Reading a minibinder interface, substitution by substitution

Our starting design is a 78-residue helical minibinder, and its target is a DUF5615 domain-containing protein from Sphingomonadaceae.

Target sequence: MKFFADHCVPESACKLLEGRGHTVIRLRDVLPTDTPDPIVAKAAQDSDAILLTHDGDFKAVAPRIPIGQRNRFRKLSKVHLAVEHVKSESRLGEAITLVEFEWVSAQKRRDRRVHVVVQPSVIKTHR

Starting binder sequence: SPMASLRYMLRVMESFIRDGDLENAMIAYVSIARFLREEVEKDEGEHERALRRIAARLARLHRRLMRARRERARRQHQ

Folding the sequences together gives this model.
Amino acid sequence: MKFFADHCVPESACKLLEGRGHTVIRLRDVLPTDTPDPIVAKAAQDSDAILLTHDGDFKAVAPRIPIGQRNRFRKLSKVHLAVEHVKSESRLGEAITLVEFEWVSAQKRRDRRVHVVVQPSVIKTHR
Amino acid sequence: SPMASLRYMLRVMESFIRDGDLENAMIAYVSIARFLREEVEKDEGEHERALRRIAARLARLHRRLMRARRERARRQHQ
């Protein structure tokens, strides 16, 4: 899998993913840190990458979109690390097998999208 | 590198225009223009040709964006 790591994602979490054979593109290496969310989201979607972020309110798909333009990021996959930054590596390590399974399962669906929320004690999946 | 980042952002802006996402194309334009200005101010001549080519491409994409916006506005008044 290919991941697009938001600037808030610790390096240790990126190295965990790389250690499992995944590719990690660090946002700070390819875009300015103040790059607007829509640009980041488009870059991740066009790269067929999973956006890894601590920000649950990723505004890339908001503001309000005209009815004919809804869901411009319908193919955007996201893993939301809804934990303290110090817990990112450990919780991602506990969730990564589920994320990998969800990725394989998503390839059998039309949208081919993964959406996982990693919380302190639970991992939620959305379609 | 800043030049690679600028080129990457230009590809994203063009993708927004192609997809008809003129609002996000405009957001991309503003961000690229500001980043380009900052890089031009920092450059001591070593990237002058590359920066000039980036500026020319941004100008072309901006004209495409404005044309697309005018066409959408005209269709909304018909």

The binder rests its first two helices against the target. On the first, Ser5, Tyr8 and Met9 meet target Val30 and Leu31, while Val12, Ser15, Phe16 and Asp19 lie along the target helix that carries Pro38, Ile39, Lys42, Ala43 and Asp46. In the connecting loop, binder Asp21 reaches target Arg72. The second helix runs past target Pro38, Ile39, Pro36, Asp34 and Pro32.

All the structures and binding effects here are model predictions, and experiments might show something different. Each substitution is made in the binder, and each mutant is compared with the baseline, the best design up to that point.

Does V12W make the binder–target association less stable?

Result: Yes, the predicted association is far less stable. Val12, on the binder's first helix, nestles against target Ile39, Lys42 and Ala43. With tryptophan there, the binder no longer settles into a reliable position. The likely reason is size: a space that suits valine has little room for a double ring.

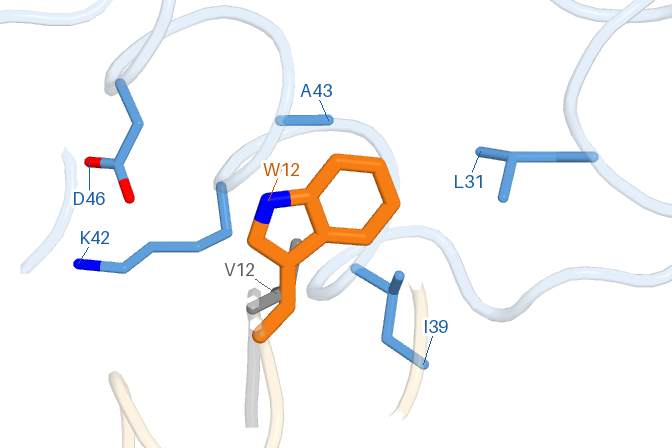
V12W near target Ile39, Lys42 and Ala43, with the old side chain in gray, the new one in orange and target residues in blue. These views use one predicted model apiece and draw its polar contacts as dashes; the text counts only contacts that most of the models share.

Is A28V a good idea or a bad idea for binding?

Result: Bad idea; predicted binding drops sharply. Binder Ala28 sits on the second helix, against target Ile39, and the valine mutant yields no trustworthy bound arrangement. Valine adds just two methyl groups, so we can infer that the surfaces meet very closely here.

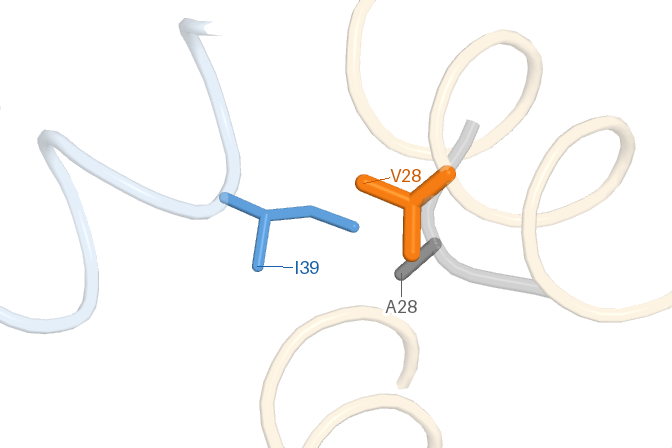
A28V beside target Ile39.

Can you say whether R34K raises binding?

Result: It doesn't; predicted binding is flat. Arg34, on the binder's second helix, forms a salt bridge with the target's Asp34. Lysine keeps the positive charge and the bridge. Binder Phe16 also picks up a contact with target Ile39, with no evident benefit.

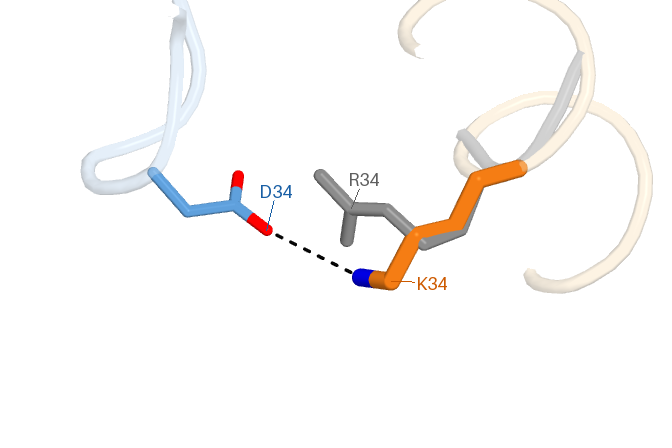
Binder substitution R34K opposite target Asp34.

Where would you sort F35L: stronger binder, weaker binder, or no change?

Result: No change to speak of in the prediction. Binder Phe35 lies against Pro32 in a target loop, and leucine does the same. Both offer a nonpolar surface to the proline, so an aromatic ring seems unnecessary.

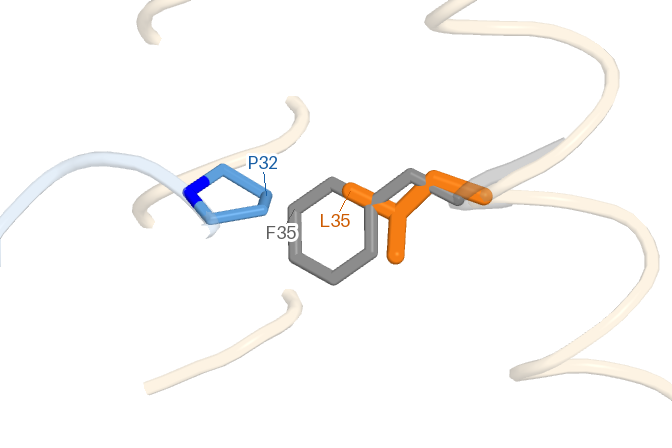
F35L next to target Pro32.

Does F35V destabilize the association?

Result: No, computed stability is about the same. The shorter valine only grazes target Pro32, where phenylalanine rests on it. Since most of the contact can go without apparent cost, it probably contributes little.

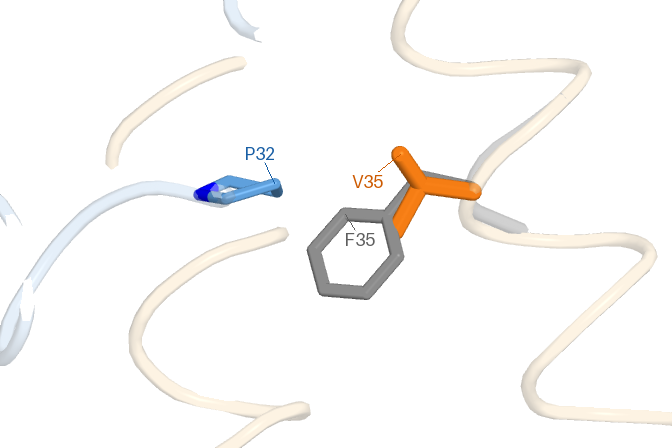
F35V and target Pro32.

What about S15N: good idea or bad idea for binding?

Result: Good idea, predicted affinity rises. Ser15, on the binder's first helix, hydrogen-bonds to target Asp46, and asparagine keeps that bond. Its longer side chain may bring a donor to the carboxylate at a more comfortable distance, though the contacts alone don't establish why it helps. Binder Tyr8 meanwhile loses touch with target Ala43. S15N joins the baseline.

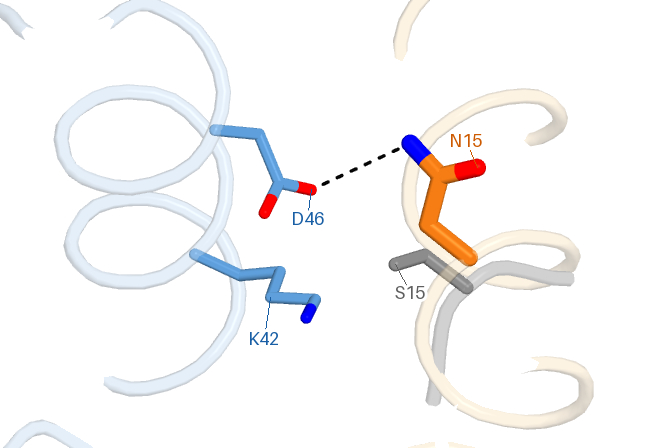
S15N with target Lys42 and Asp46.

Would you say S31N raises binding?

Result: It doesn't; it lowers predicted binding. Ser31, on the binder's second helix, sits against target Pro36. Asparagine keeps that contact and reaches target Ile39 as well, but touching more is no guarantee of fitting better. A larger polar group is probably awkward beside these nonpolar side chains, which offer it no hydrogen bond.

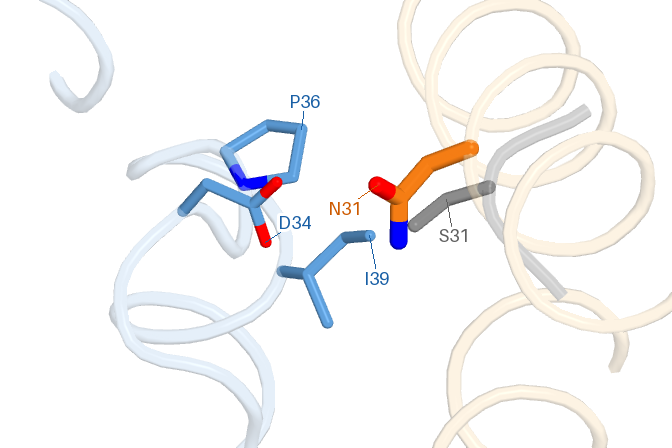
S31N among target Asp34, Pro36 and Ile39.

Which bin takes D21Y: stronger binder, weaker binder, or no change?

Result: Weaker binder, by a wide predicted margin. Asp21, in the binder's loop, lies against target Arg72 and forms a salt bridge with it. Tyrosine has no charge to offer, and it ends up against target Ala62 and Phe73 instead. The new packing apparently cannot replace the charge pair, and the ring's bulk may add to the trouble.

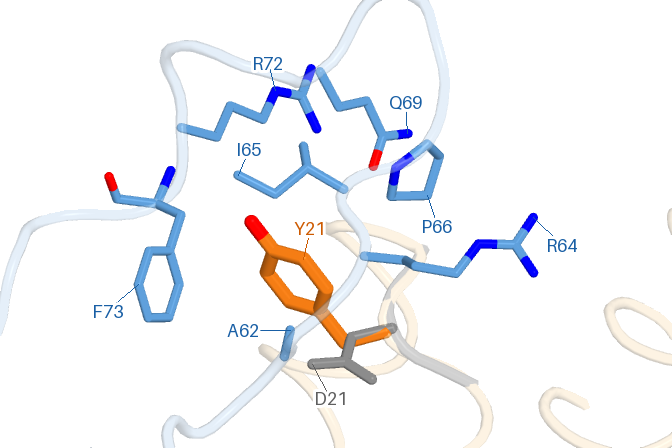
D21Y, with the old binder laid onto the new pose, near target Ala62, Arg72 and Phe73.

Is the association less stable with D19S?

Result: Yes, much less stable in the model. Asp19, on the binder's first helix, forms a salt bridge with target Lys42 but also sits near the like charge of target Asp46. Serine removes that possible repulsion, yet scarcely reaches the lysine. Binder Tyr8 regains its contact with target Ala43, without rescuing the mutant. The attraction to Lys42 seems to be worth much more than the nearby acid costs.

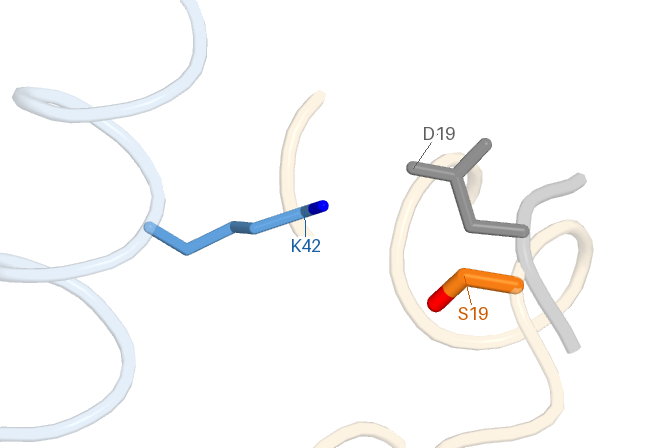
D19S facing target Lys42.

And I27K, a good idea or a bad one for binding?

Result: Bad idea; computed binding falls steeply. Ile27, on the binder's second helix, covers target Pro36. Lysine gives up that contact and merely brushes target Pro38. A proline ring offers a nonpolar surface and nothing to pair with a charge, which plausibly explains why the compact, hydrophobic isoleucine does better.

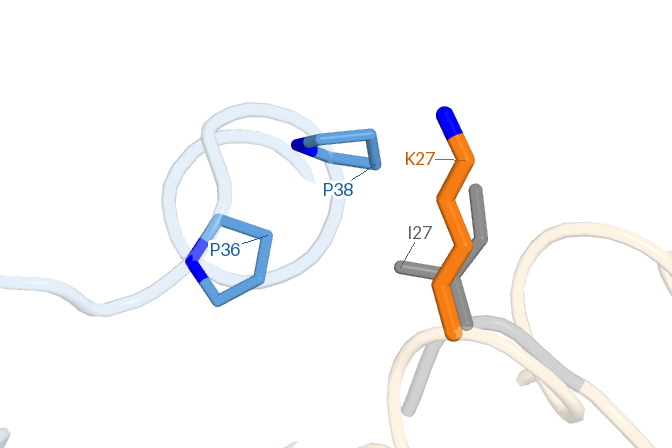
I27K with target Pro36 and Pro38.

Can you tell whether F35Y raises binding?

Result: It doesn't; modelled binding stays level. Tyrosine rests on target Pro32 just as binder Phe35 does, and its added hydroxyl shows no new interaction with the target. This fits the tolerance we saw with leucine and valine.

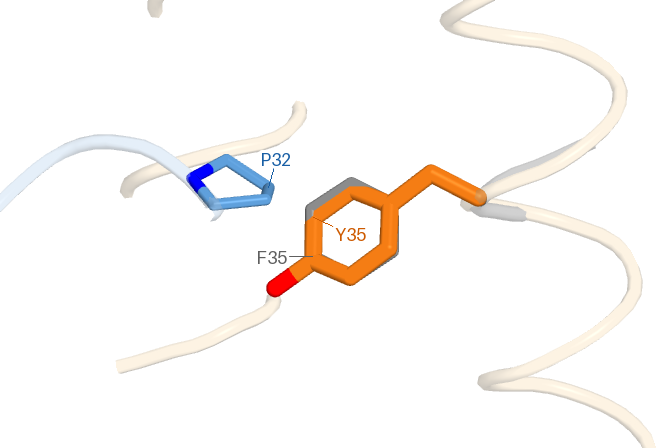
F35Y alongside target Pro32.

How would you sort S5R: stronger binder, weaker binder, or no change?

Result: Weaker binder, as predicted by the model. Ser5, early in the binder's first helix, hydrogen-bonds to the backbone of target Val30. Arginine bonds to the backbone of target Arg28 instead and stretches across target Val30, Leu31 and Pro32. Binder Met9, however, loses its contact with target Leu31. The long side chain may be trading a snug local fit for a looser one.

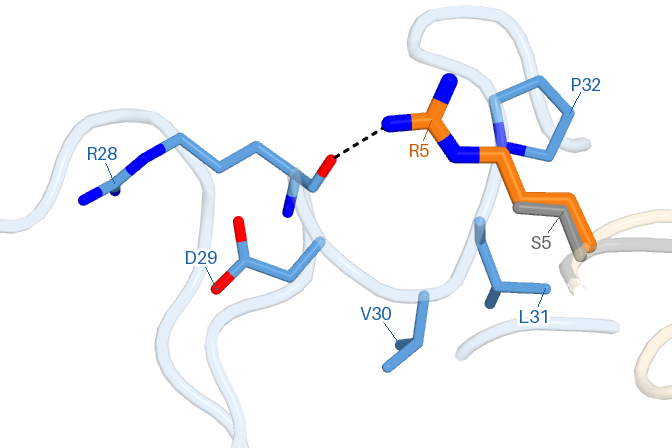
S5R along the target stretch from Arg28 to Pro32.

Does Y8L make the association less stable?

Result: No, the predicted association becomes more stable. In the baseline, Tyr8 on the binder's first helix touches target Val30 and Leu31, whereas leucine touches only Leu31. The contacts themselves don't explain the gain. Perhaps a smaller, wholly nonpolar side chain fits this hydrophobic patch more easily. The baseline now carries Y8L+S15N.

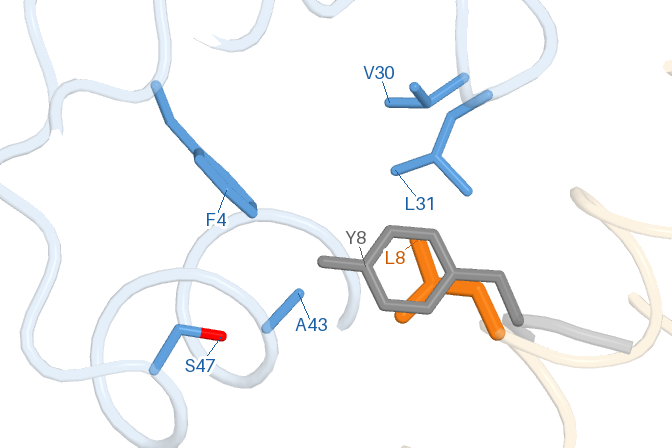
Y8L near target Val30, Leu31 and Ala43.

Is R34F good or bad for binding?

Result: Neither, really. Predicted binding holds steady. Replacing binder Arg34 with phenylalanine removes the salt bridge to target Asp34 and leaves no persistent contact in its place. Together with R34K, this suggests the bridge is dispensable, in contrast to those made by binder Asp19 and Asp21. It may be exposed enough for water to compete with it.

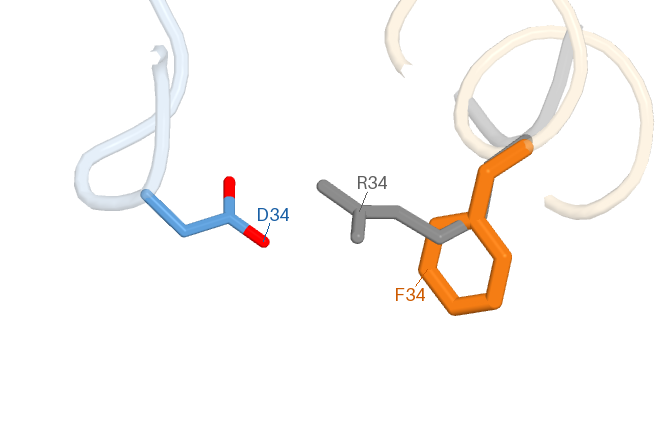
Binder substitution R34F opposite target Asp34.

Do you expect S31A to raise binding?

Result: It doesn't; computed binding is essentially unchanged. Alanine sits against target Pro36 as binder Ser31 does, so the hydroxyl appears to add little. Recall that asparagine fared worse here: the common thread seems to be that this position wants something small.

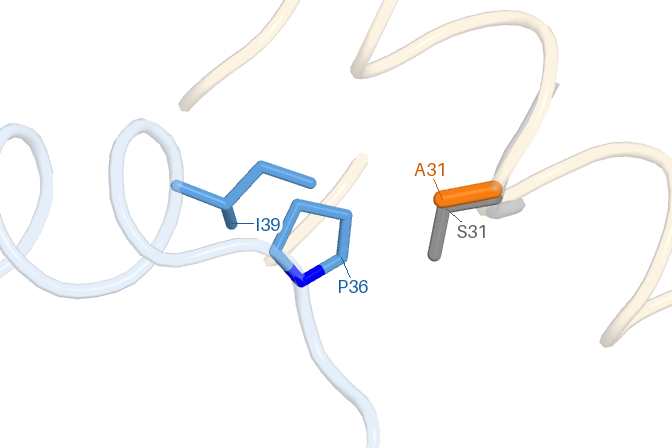
S31A beside target Pro36 and Ile39.

Made on the Y8L+S15N baseline, where does F35Y belong: stronger binder, weaker binder, or no change?

Result: No change is predicted, once again. Tyrosine keeps the contact that binder Phe35 makes with target Pro32. The substitution at position 8 has evidently not made this spot on the other helix any more selective.

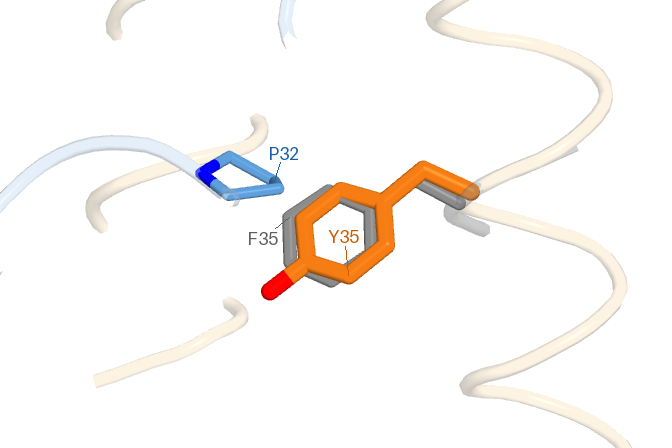
F35Y on the Y8L+S15N baseline, with target Pro32.

The best design overall is Y8L+S15N, and its predicted binding is far better than that of the starting design. Its interface is modelled with confidence. Binder Asn15 both hydrogen-bonds to target Asp46 and lies against it, and binder Glu23 joins Asp21 in pairing with target Arg72.

Final binder sequence: SPMASLRLMLRVMENFIRDGDLENAMIAYVSIARFLREEVEKDEGEHERALRRIAARLARLHRRLMRARRERARRQHQ

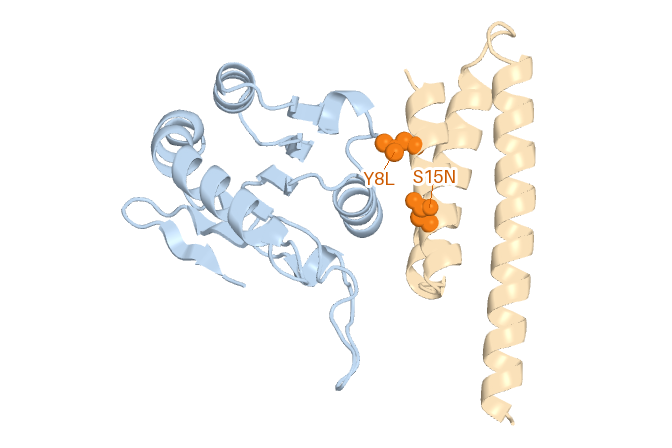
The whole final complex, with the target in pale blue, the binder in pale orange and the side chains that differ from the start as orange spheres.

So what does this target want from a binder? The predictions favor a close, nonpolar fit around target Pro36, Ile39 and Ala43: valine at binder position 12, isoleucine at 27, alanine at 28, and serine or alanine at 31. On the first helix they also favor leucine over tyrosine at 8, against target Leu31, and serine over arginine at 5, next to the backbone of target Val30. Binder Phe16 lies against target Pro38, Lys42 and Phe73, but no mutant tests its importance.

Among the polar contacts, the predictions favor acidic side chains at binder positions 19 and 21, facing target Lys42 and Arg72, and asparagine at 15 as a hydrogen-bond donor to target Asp46. Binder positions 34 and 35 accept every replacement tried and appear to carry little of the interface. The changes they argue against are extra bulk at 5, 12, 28 or 31, a positive charge at 27, and the loss of either aspartate at 19 or 21.